# Substitutions in a minibinder against a protein-tyrosine-phosphatase

The starting design was a helical minibinder of 64 residues, modelled with its third helix lying against a protein-tyrosine-phosphatase from Pseudomonadota.

Target sequence: MMNNLLVICIGNICRSPMAQGLLHKAFPDKTIRSAGIDALVGYPADPHSIQIMQEQGIDISGHRAQRLTDRMVREADLILTMDTEQKRYIEKNYPAAKGKVLRSGEFGDFDIPDPYQQDMSSFRQTYRLISQGMAELARKIVQIG

Starting binder sequence: QSLFERLLAIYREQLRERRERGEDDEDEEREEIIRLWQREFGGLSESDHRLVLIIIRVYIRRQQ

Binder L51 sat among target L102, F107, L137, K140 and I144, and binder V52, I54, I55 and V58 extended this largely nonpolar face. At one end, binder S47 hydrogen-bonded to target E106 and binder D48 paired with target K140. At the other, binder R61 and R62 formed salt bridges with target D77.

Each mutant carried substitutions in the binder and was compared with the template, the best design up to that point. All structures and outcomes here were computed, and confirming them would take experiments.

1. S47->R + V58->F scored far below the template. The serine had hydrogen-bonded to target E106, and the valine had rested against target M2 and D77. The mutant could not be placed reliably on the target. Larger side chains at both ends of the binding face may have crowded it, but their effects were not separated.

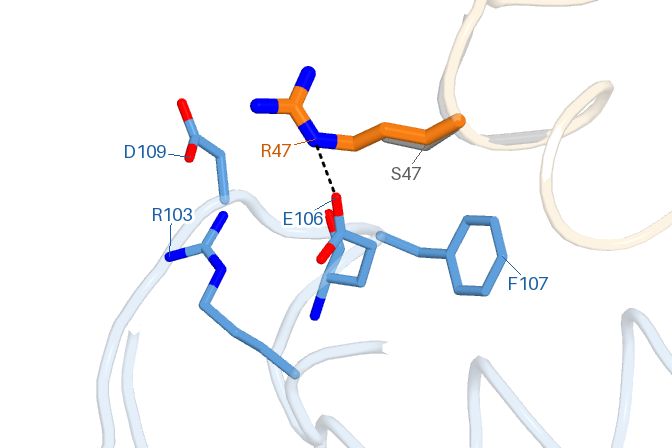
S47->R near target R103, E106, F107 and D109, with the old side chain in gray, the new one in orange and target residues in blue. Throughout, dashed lines are the polar contacts of just the one model drawn; the description keeps to bonds found in a majority of the models.

2. V52->A scored above the template and replaced it. Alanine kept the valine's contact with target I144. Elsewhere, binder D27 gained a salt bridge to target K98, binder L51 reached target I141, and binder R62 met target N3. The smaller side chain plausibly let helix 3 settle closer to the target.

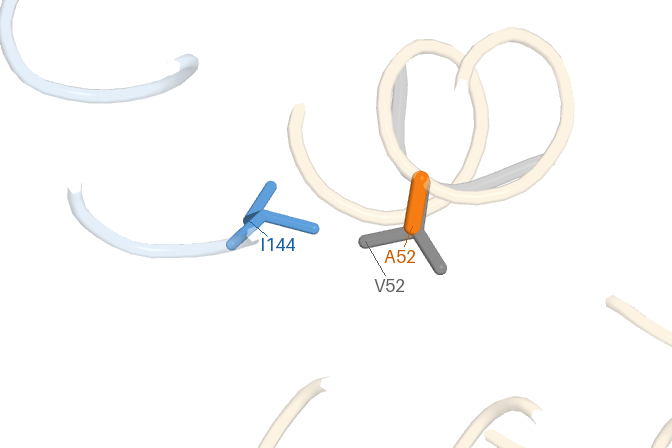
V52->A beside target I144.

3. With A52->V + V58->Y, the mutant scored far below the template. No dependable binding arrangement emerged. Since the first substitution only restored the starting valine beside target I144, suspicion fell on the tyrosine, whose ring was probably too large for the space by target M1, M2 and D77.

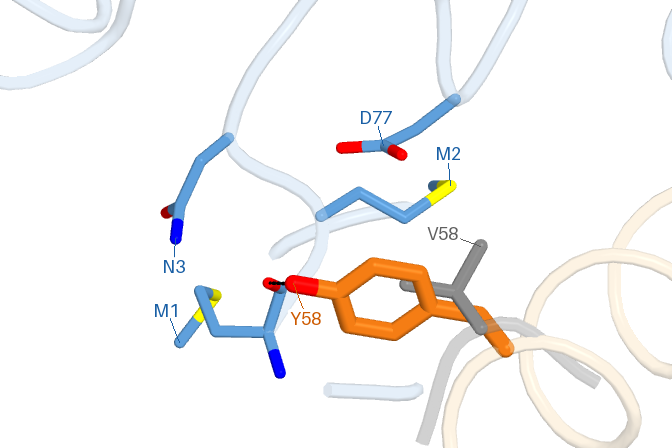
V58->Y with target M1, M2, N3 and D77.

4. R62->A scored about level with the template, which was kept. The arginine had hydrogen-bonded to the backbone of target M1, touched target N3 and paired with target D77, whereas alanine made no lasting contact. These interactions apparently added little, perhaps because polar contacts near a helix end compete with water.

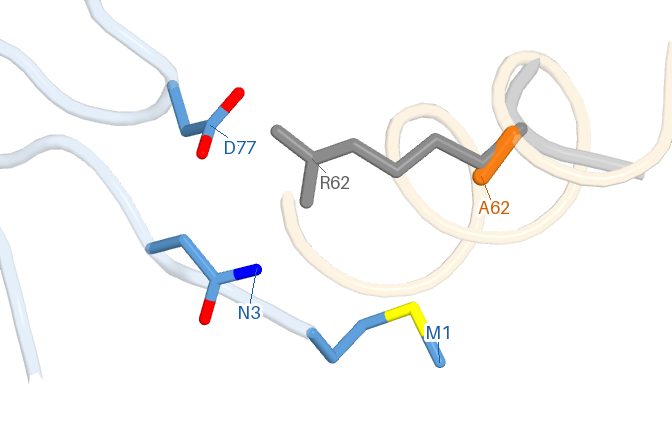
R62->A alongside target M1, N3 and D77.

5. The pair A52->V + I54->W fell far below the template. Binder I54 had fitted among target M2, L78, K100 and L102, and the mutant's position on the target was uncertain. The starting design had docked with valine at 52, so the likelier cause was tryptophan overfilling a space suited to isoleucine.

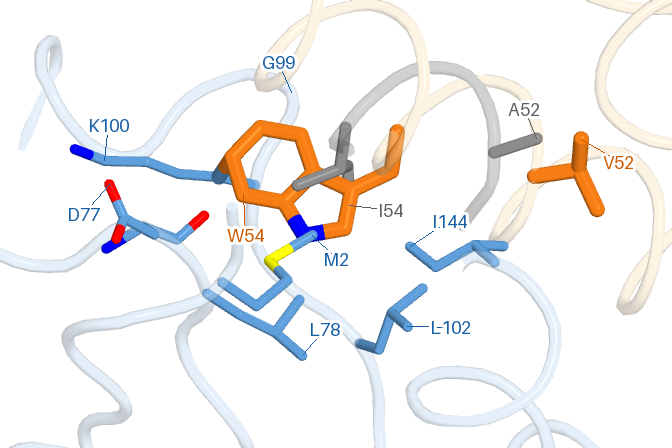
A52->V + I54->W among target M2, L78, K100, L102 and I144.

6. L53->R + I55->M scored above the template, and both substitutions were carried forward. Methionine kept the isoleucine's contacts with target M2 and I144 and added target I141, as might suit a longer, flexible nonpolar chain. Arginine grazed target G99, where leucine had made no stable contact. Binder L51 regained target L137, while binder Y59 left target M1. Either substitution could have supplied the gain.

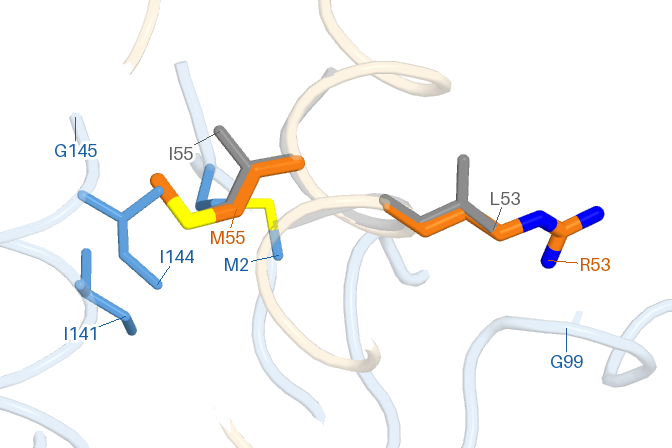
L53->R + I55->M with target M2, G99, I141, I144 and G145.

7. F4->Y + E26->P + L51->I came out far below the template. Binder F4 had lain against target I144 and G145, binder E26 had brushed target K98 and G99, and binder L51 had filled the central hydrophobic pocket. The mutant gave no trustworthy complex. Isoleucine's different branching or proline's disruption of helix 2 could have been responsible, and the tyrosine was not ruled out.

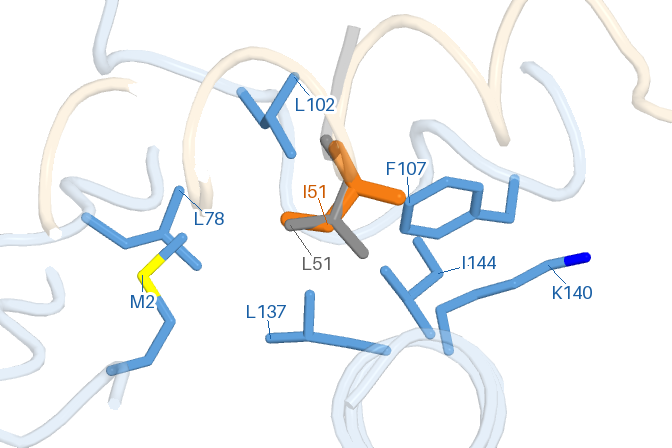
L51->I surrounded by target L102, F107, L137, K140 and I144.

8. I56->S + V58->A scored on a par with the template and was not adopted. Neither residue at binder position 56 engaged the target consistently. Alanine at 58 stayed against target D77 but lost target M2, suggesting that the valine's extra bulk was dispensable.

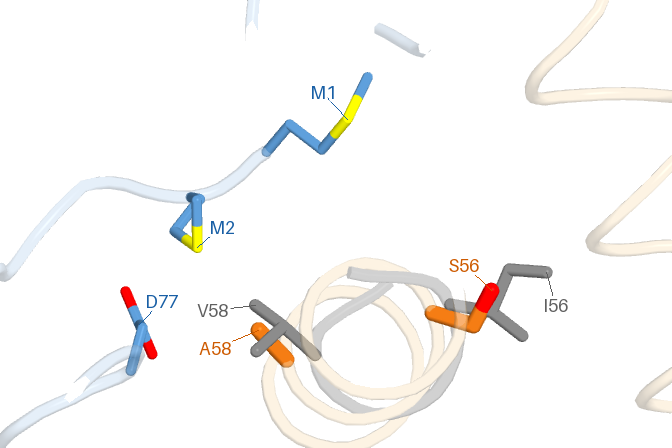
I56->S + V58->A, shown with target M1, M2 and D77.

9. The V58->L + R62->Y mutant scored below the template. Leucine still met target M2 and D77, while tyrosine leaned on target M1 without the arginine's hydrogen bond or salt bridge. Binder L51 lost target L137, and binder I54 lost target L78. Removing R62 had been tolerated earlier, so added bulk at either position may have shifted the helix.

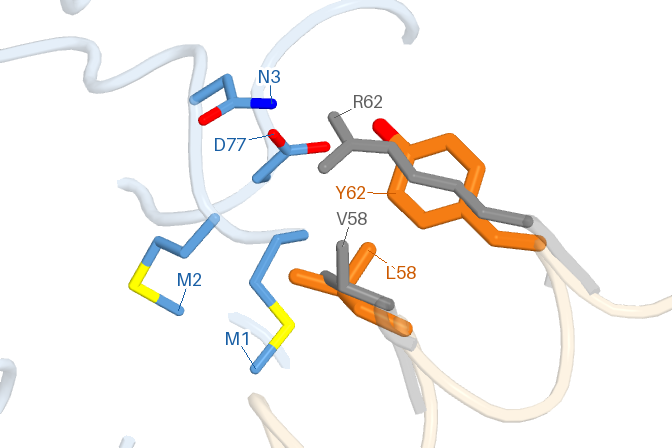
V58->L + R62->Y beside target M1, M2, N3 and D77.

10. L3->E + D27->S + L51->W landed far below the template. Binder L3 had only skimmed target Q143 and I144, but binder D27 had paired with target K98, and binder L51 had been enclosed by target side chains. With no reliable placement to inspect, an oversized tryptophan and the lost charge pair both remained plausible causes.

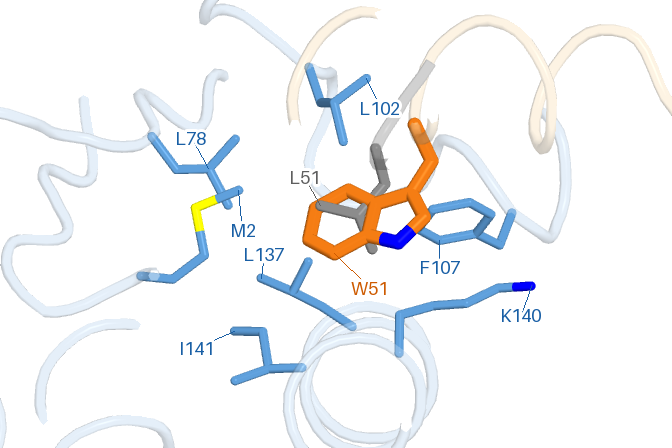
L51->W among target L78, L102, F107, L137, K140 and I141.

11. Combining F4->M + M55->E + V58->M put the mutant far below the template. Its binding geometry was unresolved. Binder M55 had lain among target M2, I141 and I144, where burying a charged glutamate would be expected to cost energy. The two new methionines also replaced interface residues and may have contributed.

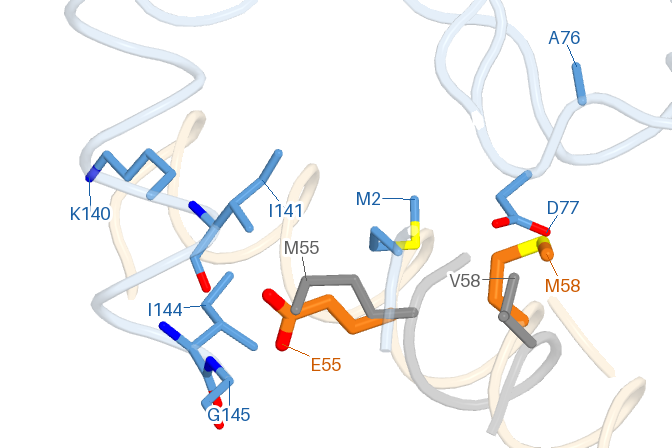
M55->E + V58->M, overlaid on the template's pose, near target M2, D77, I141 and I144.

12. V58->F, made alone, scored far below the template. Phenylalanine kept the contacts with target M2 and D77 and added target M1, and binder I54 reached target G99. Binder R62, however, lost target N3 and its salt bridge to target D77. Because R62->A had been neutral, the ring more likely hurt by altering how the helix sat than by breaking that bridge.

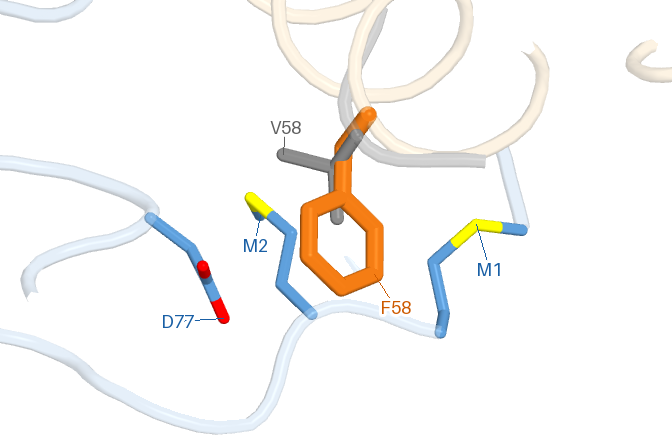
V58->F next to target M1, M2 and D77.

13. V58->A by itself scored about even with the template, so valine stayed. As in mutant 8, alanine touched target D77 and gave up target M2. Set beside the phenylalanine result, this suggested a position that tolerated a smaller side chain much more readily than a larger one.

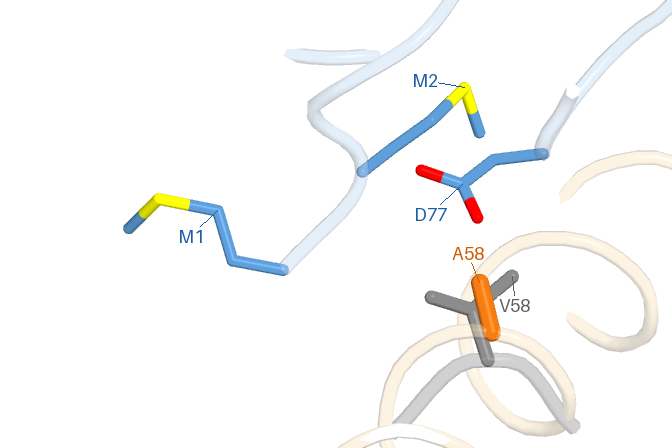
V58->A next to target M1, M2 and D77.

14. E26->V + R50->H + R62->P finished far below the template. Histidine traded the salt bridge between binder R50 and target E106 for contact with target L102, and neither valine nor proline held the target. Binder L3 gained a backbone hydrogen bond to target Q143 and, with binder W37, met target I144. Meanwhile binder D27, L51 and A52 lost target K98, L137 and I144, respectively. The pattern suggested a tilted binder, though no single substitution could be blamed.

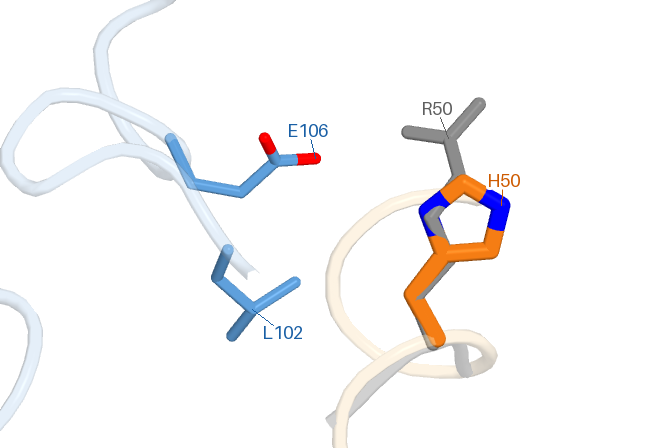
R50->H with target L102 and E106.

15. The mutant carrying E26->Q + S47->N + L51->G scored far below the template. It could not be docked with any certainty. Glycine removed the side chain from the central pocket and also tends to weaken helices, making it the leading suspect. Replacing binder S47, which had hydrogen-bonded to target E106, could have added to the loss.

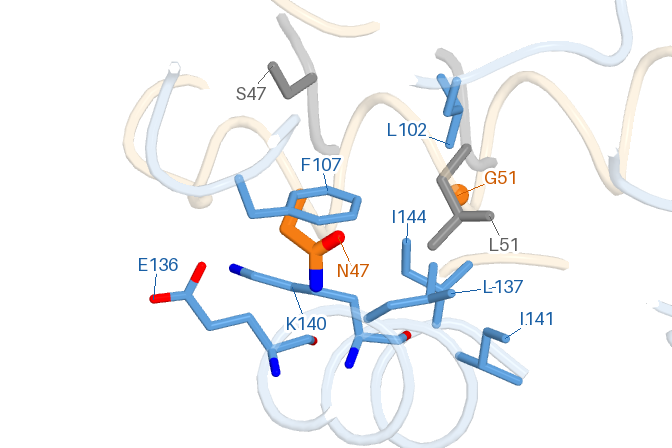
S47->N + L51->G, overlaid on the template's pose, near target L102, F107, L137, K140, I141 and I144.

16. L7->M + S47->Q + M55->F scored far below the template. Binder position 7 lost its faint contact with target I144. Glutamine stayed against target E106 and F107 without the serine's hydrogen bonds, while phenylalanine added target M1 and G145. Binder V58 and Y59 also reached target M1, but binder D48, L51 and I54 lost packing with target K140, L137 and L78, respectively. Contacts at the rim seemed to have come at the center's expense.

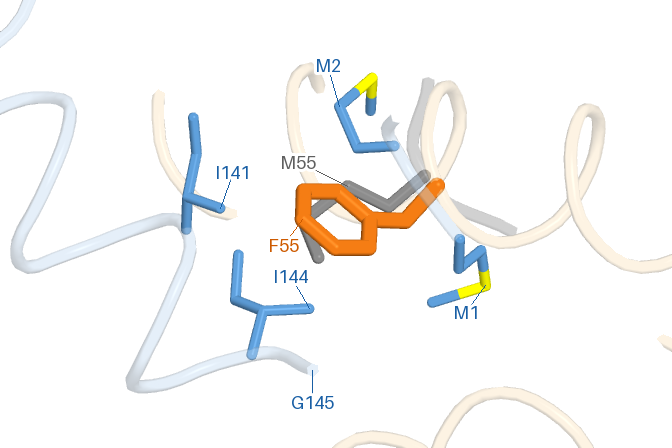
M55->F among target M1, M2, I141, I144 and G145.

17. H49->A + V58->A + R62->A scored above the template and took its place. Binder position 49 had no persistent contact before or after. Binder A58 touched target M2 and D77, and binder A62 only brushed target M1. Binder R30 and I54 gained target G99, while binder R50 lost its bridge to target E106. The substitutions at 58 and 62 had each been neutral alone and H49->A was never isolated; the contacts did not clearly explain the gain.

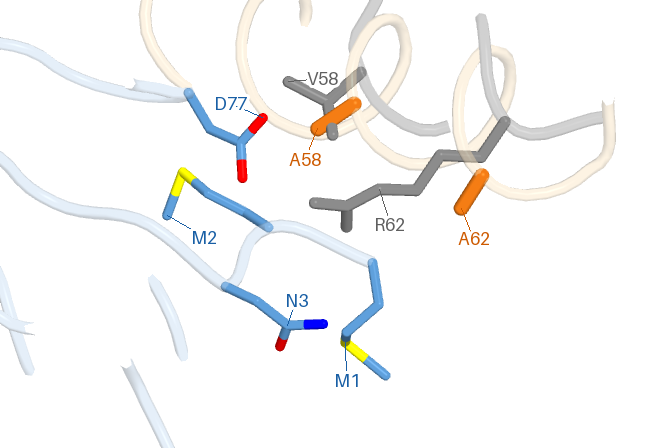
V58->A + R62->A beside target M1, M2, N3 and D77.

Mutant 17 was the best design overall and scored far above the start, with a confidently predicted interface. It carried H49->A + V52->A + L53->R + I55->M + V58->A + R62->A.

Final binder sequence: QSLFERLLAIYREQLRERRERGEDDEDEEREEIIRLWQREFGGLSESDARLARIMIRAYIRAQQ

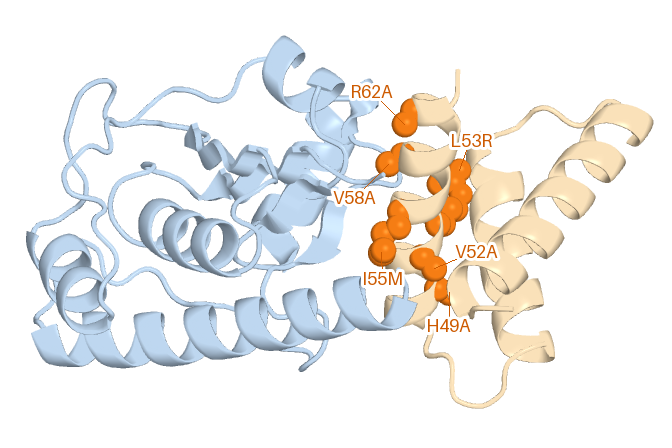
The final complex, with the target in pale blue, the binder in pale orange and side chains that differ from the start as orange spheres.

For this target, the predictions favored a helix with a closely fitted aliphatic face. Binder L51 occupied the pocket of target L102, F107, L137, K140, I141 and I144. Binder I54 covered target L78, G99, K100 and L102, and binder M55, introduced together with R53, lay against target M2, I141 and I144. Small residues suited the neighboring binder positions: alanine at 52, and alanine or valine at 58. Around this face, the best design held polar links from binder D27, S47, D48 and R61 to target K98, E106, K140 and D77, respectively, while binder R62 was dispensable.

The predictions most clearly disfavored an aromatic ring at binder position 58. Mutants with several substitutions also argued, less directly, against tryptophan at 54, glutamate or phenylalanine at 55, replacing S47 or L51, and putting proline in the helices. Preserving the central fit appeared to matter more than adding bulk to reach the target's edges.